Client: The target is nucleoid-associated protein HY257_01900 from a Chloroflexota bacterium: MAKGKGGGRGMPAPRNAARPANSQNMLQSLQQKMLEAQEALANDTIDVSVGGGAVTVVMSGKQELRELKISPEAMSAGDVDMLQDLIIAAVNEALGKSQELAARRISTVTGGLNLPGPT

The starting minibinder is: SEEEEEEEEEEEEEERRRERRRRNNLRVIQPLETIVRILIEQVPDEDVAKKLRKQLRNMQRLKRRYRGRELSPEEFERELRRPLKKVLEILINN

In silico complex, binder last:
Amino acid sequence: MAKGKGGGRGMPAPRNAARPANSQNMLQSLQQKMLEAQEALANDTIDVSVGGGAVTVVMSGKQELRELKISPEAMSAGDVDMLQDLIIAAVNEALGKSQELAARRISTVTGGLNLPGPT
Amino acid sequence: SEEEEEEEEEEEEEERRRERRRRNNLRVIQPLETIVRILIEQVPDEDVAKKLRKQLRNMQRLKRRYRGRELSPEEFERELRRPLKKVLEILINN
Repeated sequence: MAKGKGGGRGMPAPRNAARPANSQNMLQSLQQKMLEAQEALANDTIDVSVGGGAVTVVMSGKQELRELKISPEAMSAGDVDMLQDLIIAAVNEALGKSQELAARRISTVTGGLNLPGPT
Repeated sequence: SEEEEEEEEEEEEEERRRERRRRNNLRVIQPLETIVRILIEQVPDEDVAKKLRKQLRNMQRLKRRYRGRELSPEEFERELRRPLKKVLEILINN
């Protein structure tokens, strides 16, 4: 940071200007809504089934895998390569849906304040 | 010098593609490790659980090597399938 370059560049905010009470309350409201969205994502669940129900995973909105189920029929078929592909496919799909869910919740918070959505 | 700018732009785009692939690979391995942990908790036979824990350690080693950039994305994707396949073989045969 260059010390010799003082303020006045761009749009400097007055140092002594108090923010209106409405601006302070809006910032606090945004922070609270973001905390609520993060908590909601941890409690959201995404269920993904692939292979006609052979593999099911449950993932949170925070991309945490919660459950794995492999059907008895898929286990007894013994096709390891197919099961491996289905597991990877289920994980990839769940990750994508978790990212979409997170994007929607964040967009709802920022869209309410006329801010750009997540990129 | 247009040739130099075009070449530099192509290298930057390729670097961005490789970095995206790397991030995706690191995203995928974490749920796969969790899958193995879930399976370890579900098996009642301790000898089977020990075999599964060995494969979990193999996956953790691969993750560290990849974070340390010791593997290309293609090598990592290929090598990661081995411990996962072994986990499934252990479960099907026990």

Consultant: All the structures and outcomes we discuss are computed predictions, untested by experiment.

Client: T34, in the binder's first helix, rests against target L65. Would the T34Y variant be expected to bind less well than the starting design?

Consultant: Yes, much weaker binding is predicted. No reliable bound arrangement emerges, perhaps because the tyrosine ring is too bulky to fit beside L65.

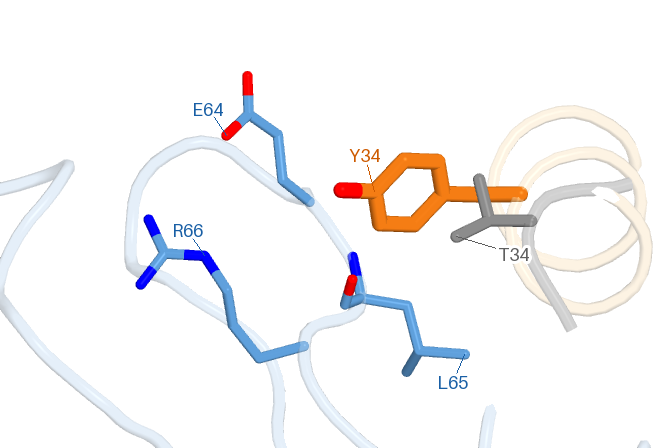
T34Y near target E64, L65 and R66, with the old side chain in gray, the new one in orange and target residues in blue. Here and below, any dashes link polar atoms that lie close in one sampled model; the description keeps to bonds found in a majority of the models.

Client: Binder I35 touches target L65 and L68. How's predicted binding affected by I35S?

Consultant: Very negatively, and the binder's placement becomes uncertain. A small, polar serine probably cannot replace the hydrophobic surface that isoleucine offers those leucines.

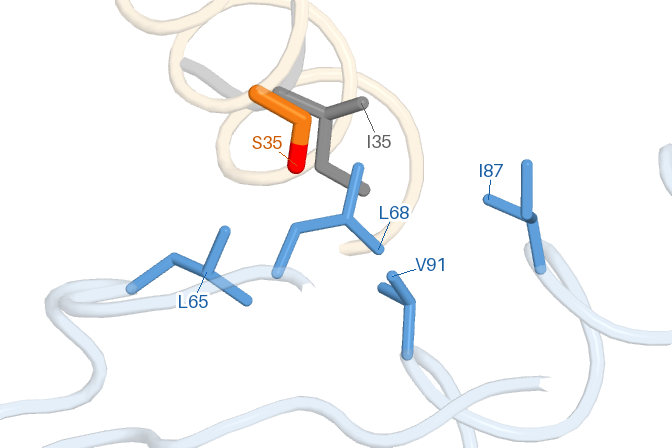
I35S overlaid on the earlier pose, with target L65, L68, I87 and V91.

Client: L32, also in the first helix, only grazes target I87 and V91. Assume L32F were introduced. Is binding predicted to drop?

Consultant: Yes, it's predicted to drop sharply. F32 meets target I88 and V91, while binder R81 gains target I88 and binder I92 gains target V80. However, binder L39 loses target L68, so the ring may be levering the helix out of position.

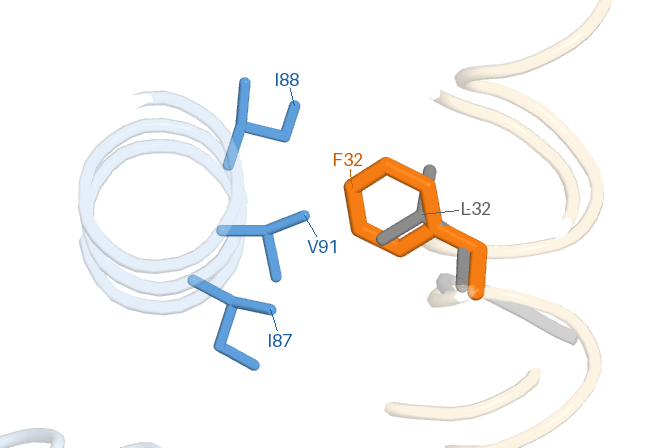
L32F beside target I87, I88 and V91.

Client: Returning to binder T34 and its contact with target L65, I'm curious whether T34D leaves the target bound more firmly in the predictions.

Consultant: Yes, firmer binding is predicted, and this variant becomes the incumbent, the design we build on. D34 still touches L65 and adds a hydrogen bond to its backbone, while binder I38 also gains contact with L65. The short carboxylate probably accepts that bond from a backbone NH, anchoring the helix to this target loop.

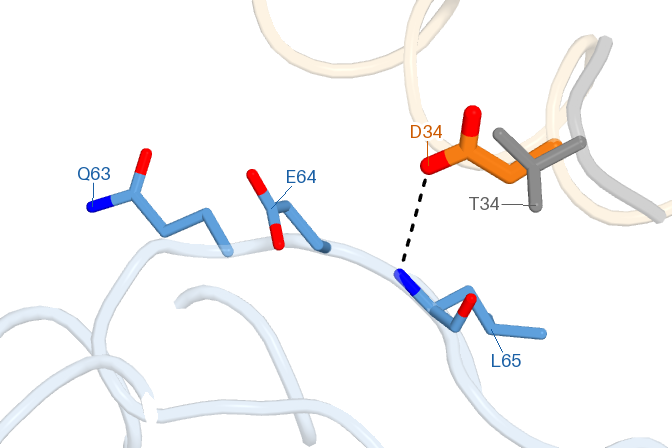
T34D beside target Q63, E64 and L65.

Client: L88, in the binder's third helix, sits against V80, L83, Q84 and I87 on a target helix. How does L88W compare with the incumbent in predicted affinity?

Consultant: It falls far short, yielding no dependable complex. Leucine seems to fit this largely hydrophobic patch closely, leaving too little room for tryptophan.

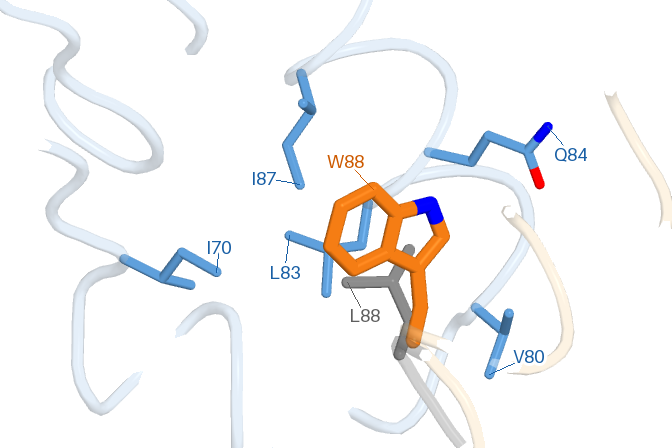
L88W among target I70, V80, L83, Q84 and I87.

Client: P31, in the binder's first helix, contacts target M59, V91 and L95. Would weaker binding be expected from P31F?

Consultant: Yes, far weaker binding is predicted. F31 reaches target V57, M59, L65 and V91, and binder V28 picks up V91, but binder D34 loses its hydrogen bond. The ring may make room for itself at that anchor's expense.

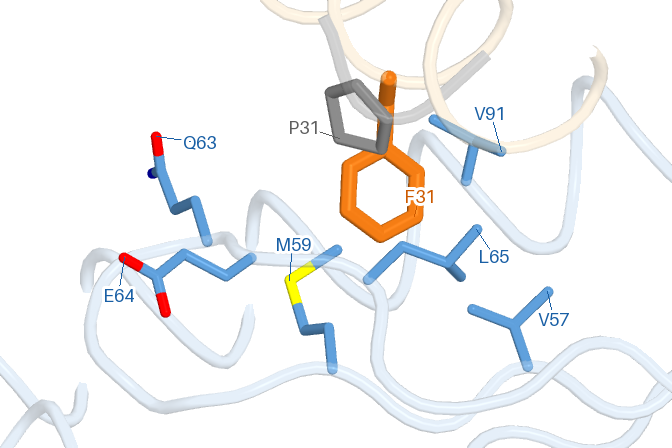
P31F with the old binder overlaid on the new pose, near target V57, M59, L65 and V91.

Client: Binder P31 meets target M59, V91 and L95, binder K85 touches target V80 and forms a salt bridge with target D81, and binder E89 also touches V80. How's predicted binding affected by P31R/K85F/E89L?

Consultant: Very negatively, with no trustworthy docking. Placing a charge among hydrophobic residues and removing a salt bridge could both hurt, but their effects can't be separated here.

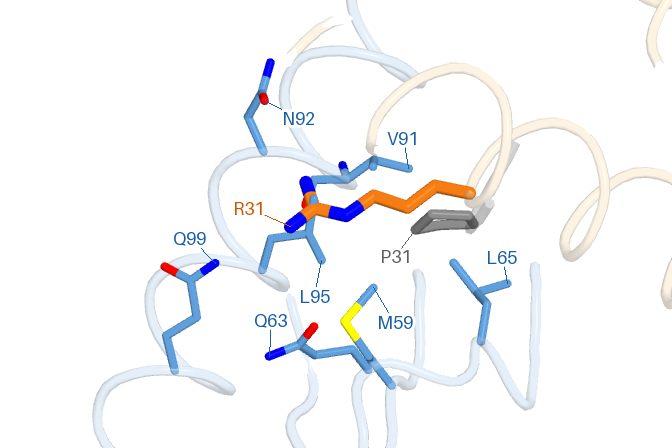
P31R overlaid on the earlier pose, near target M59, V91 and L95.

Client: Binder R27 touches target Q99, and D34 bonds to the target's L65 backbone. Binder R81 hydrogen-bonds to target Q84 and pairs with target D85. Assume R27H/D34Y/R81H were introduced. Is binding predicted to drop?

Consultant: Yes, steeply, and no clear binding mode remains. Tyrosine at 34 already fares badly alone, and a mostly neutral histidine is unlikely to preserve R81's salt bridge, though each substitution's share is unknown.

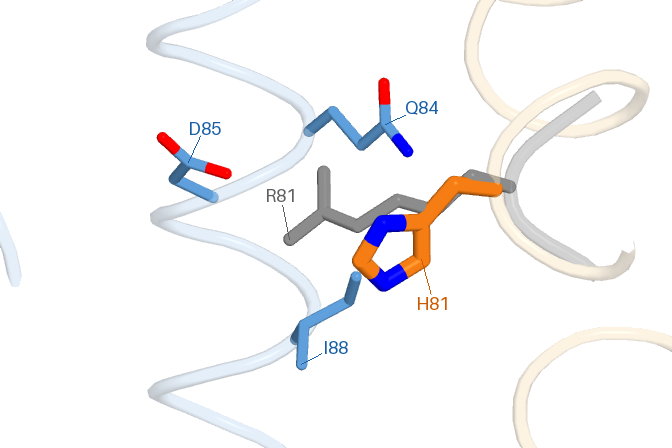
R81H beside target Q84, D85 and I88.

Client: Binder P31 faces target M59, V91 and L95, binder I35 faces target L65 and L68, and binder L84 faces target Q84 and I88. Is P31Q/I35M/L84F expected to hold the target more firmly than the incumbent?

Consultant: No, much less firmly. The modelled binder moves elsewhere: Q31 hydrogen-bonds to target S23 and touches M26, M35 meets target M26, L27 and L30, and F84 meets target L30 and L113. Together, the substitutions probably spoil the fit at the original site.

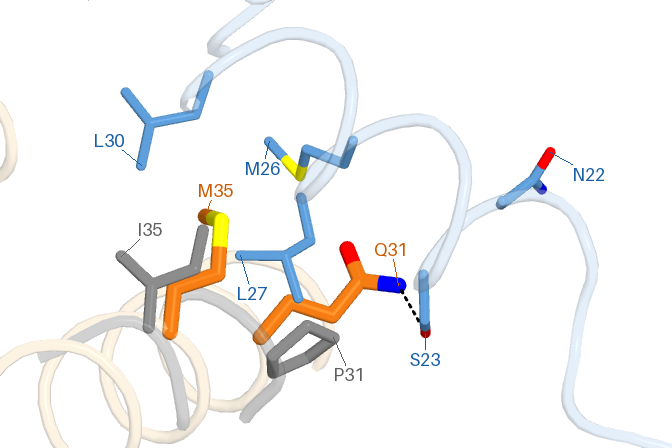
P31Q and I35M with the old binder overlaid on the new pose, near target S23, M26, L27 and L30.

Client: Does P31E alone, at that patch of target M59, V91 and L95, weaken or strengthen the predicted association?

Consultant: It weakens it. The binder again docks differently, with E31 against target N22 and S23. Burying a carboxylate in the original hydrophobic patch is likely to be costly.

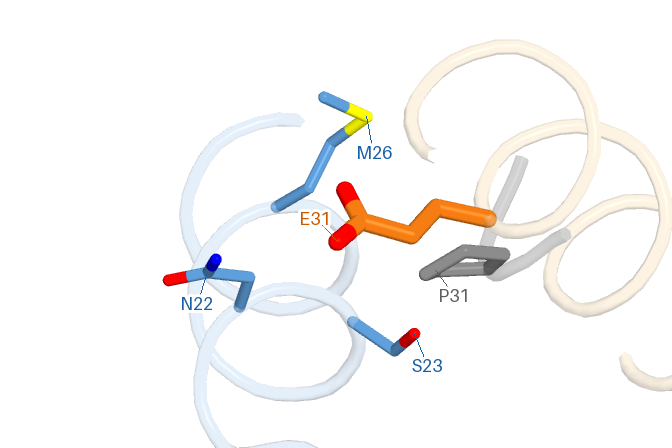
P31E with the old binder overlaid on the new pose, near target N22, S23 and M26.

Client: R27, in the first helix, lies against target Q99. I would like to know how R27F compares with the incumbent in computed affinity.

Consultant: It falls well short. F27 keeps Q99 and adds target Q63 and L95, yet D34's hydrogen bond disappears. As with P31F, the ring may nudge the helix away from its best alignment with the loop.

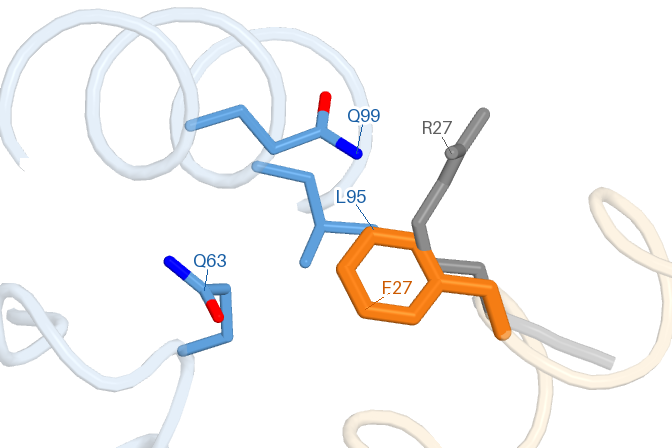
R27F beside target Q63, L95 and Q99.

Client: Binder R27, L39 and I92 touch target Q99, L68 and G78, respectively. Would R27M/L39V/I92G be expected to bind less well?

Consultant: Yes, much weaker binding is expected, with no settled placement. Shortening residues 39 and 92 may remove packing from both helices, and glycine may loosen the third, but no single cause is isolated.

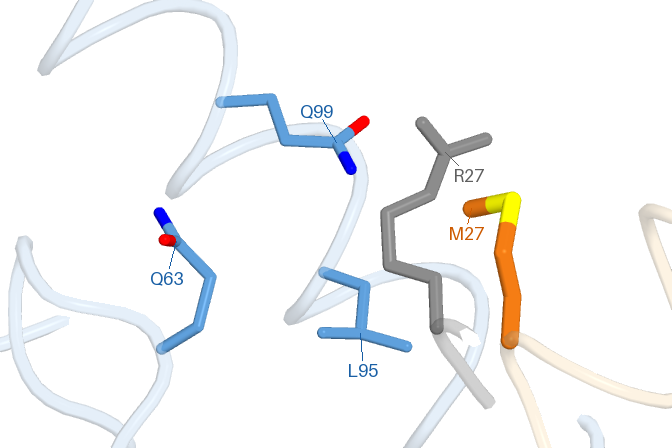
R27M beside target Q63, L95 and Q99.

Client: Binder I38 lies along target L65, R66 and E67. How's modelled binding affected by I38K?

Consultant: Very negatively. K38 retains only L65, forms no salt bridge with E67, and D34's hydrogen bond is lost. Isoleucine's branched hydrophobic shape probably supports the loop contact better than a flexible, charged chain.

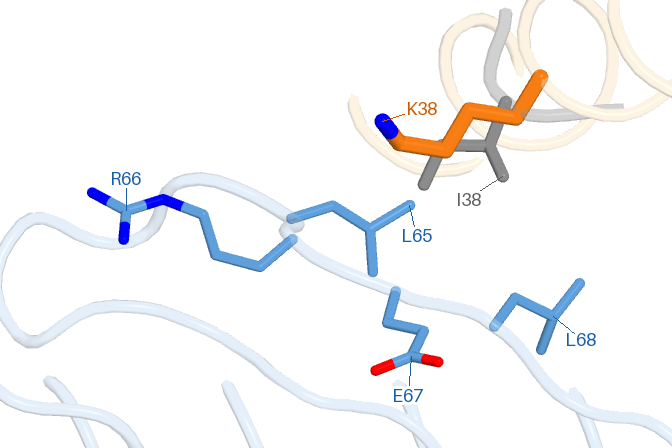
I38K beside target L65, R66, E67 and L68.

Client: Binder D34 both touches target L65 and bonds to its backbone. Assume D34G were introduced. Is binding predicted to drop?

Consultant: Yes, it's predicted to drop. G34 hardly reaches L65 and has no side chain to make the bond. That supports a role for aspartate, although glycine's flexibility may also matter.

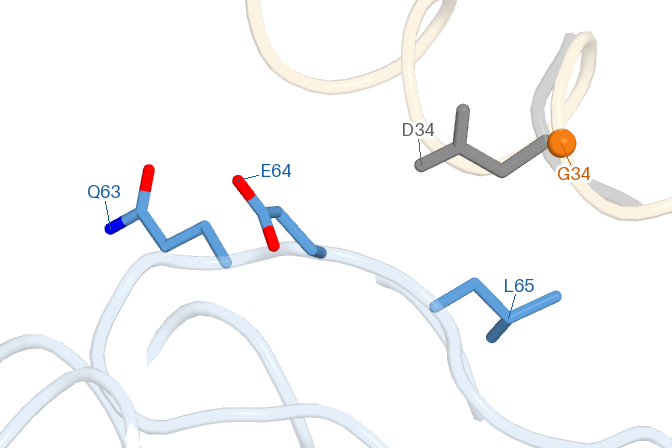
D34G beside target Q63, E64 and L65.

Client: I'd appreciate your insight on P31A, where the proline meets target M59, V91 and L95. Is the target predicted to be bound more firmly?

Consultant: Yes, more firmly, so P31A joins T34D in the incumbent. A31 keeps only V91, while binder N24 gains a hydrogen bond to target N92. Alanine probably favors a more regular helix than proline while staying small and nonpolar enough for this spot.

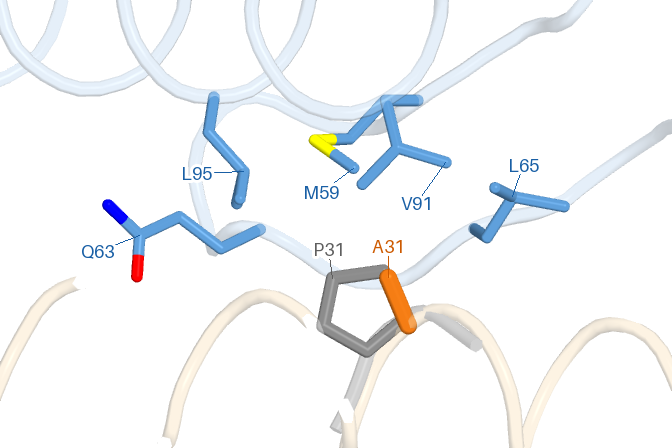
P31A near target M59, L65, V91 and L95.

Client: Binder R27 now hydrogen-bonds to target Q63 and touches target L95. Binder G68, in the second helix, has no lasting target contact, and I92 touches target G78. Does R27L/G68A/I92V weaken or strengthen the predicted association?

Consultant: It strengthens it, and all three substitutions enter the incumbent. L27 keeps L95 without the hydrogen bond, V92 keeps G78, and A68 stays out of the interface. Leucine may suit its hydrophobic neighbor and alanine may steady its helix, but none can be credited individually.

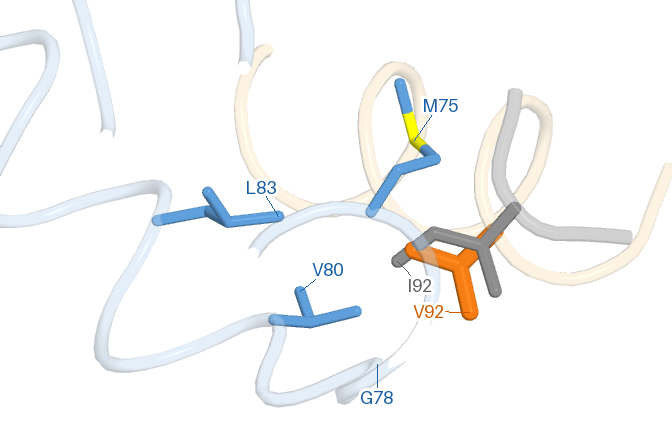
I92V near target M75, G78, V80 and L83.

Client: Binder L27 touches target L95, L32 skims target I87 and V91, and I38 lines target L65, R66 and E67. How does L27N/L32W/I38R compare with the incumbent in predicted affinity?

Consultant: It falls far short, with no convincing bound structure. Bulk at 32 and positive charge at 38 echo L32F and I38K, and losing leucine at 27 could contribute too.

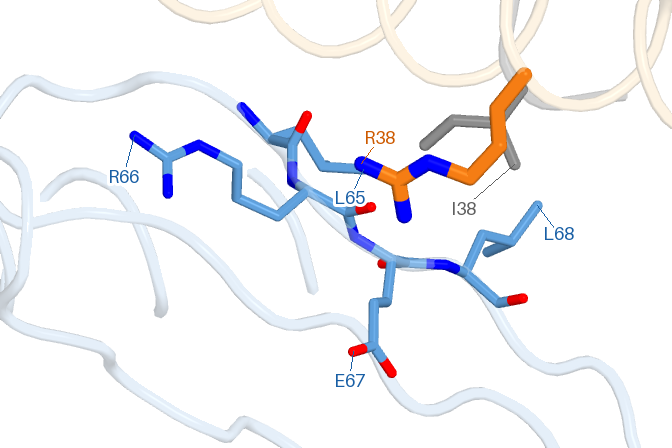
I38R overlaid on the earlier pose, with target L65, R66, E67 and L68.

Client: Binder L39 rests on L68 in a target strand. Would L39R be expected to bind less well than the incumbent?

Consultant: Yes, far weaker binding is predicted, and the binder can't be placed reliably. Charged arginine is probably a poor replacement in a contact between two leucines.

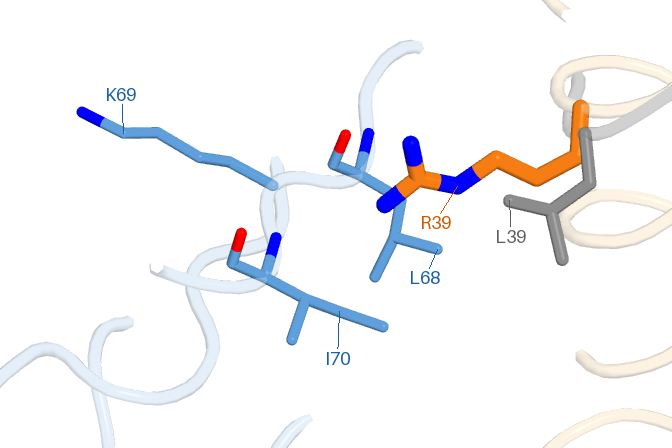
L39R overlaid on the earlier pose, with target L68, K69 and I70.

Client: Which design comes out best overall?

Consultant: The one carrying R27L/P31A/T34D/G68A/I92V, which is predicted to bind far better than the start and has a confidently modelled interface: SEEEEEEEEEEEEEERRRERRRRNNLLVIQALEDIVRILIEQVPDEDVAKKLRKQLRNMQRLKRRYRARELSPEEFERELRRPLKKVLEILVNN

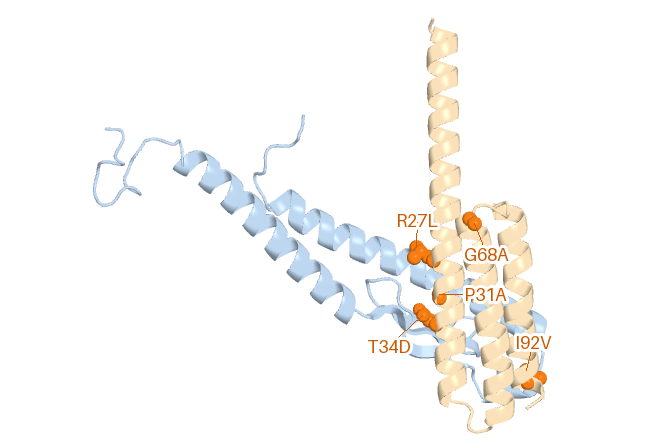
The final complex, with the target in pale blue, the binder in pale orange and side chains that differ from the start as orange spheres.

Client: What does this target want from a binder?

Consultant: The predictions favor two helices bearing modestly sized hydrophobic side chains and a few well-placed charges. On the binder's first helix, that means a small alanine at 31 against target V91 and an aspartate at 34 bonding to the target's L65 backbone. Aliphatic residues at 35, 38 and 39 cover the target from L65 to L68, and leucine at 27 is accommodated beside target L95.

On the third helix, binder L84 and L88 pack along the target helix from V80 to I88, with binder E89 at target V80 and binder V92 at target G78. Binder R81 and K85 pair with target D85 and D81, respectively, so positive charges there look worth keeping, though neither is varied alone.

The predictions disfavor aromatic rings at 27, 31, 32, 34 and 88, charges at 31, 38 and 39, and trimming 34 to glycine or 35 to serine. Extra contacts appear to be a poor trade when they displace the hydrogen bond to the loop or the packing on target L68.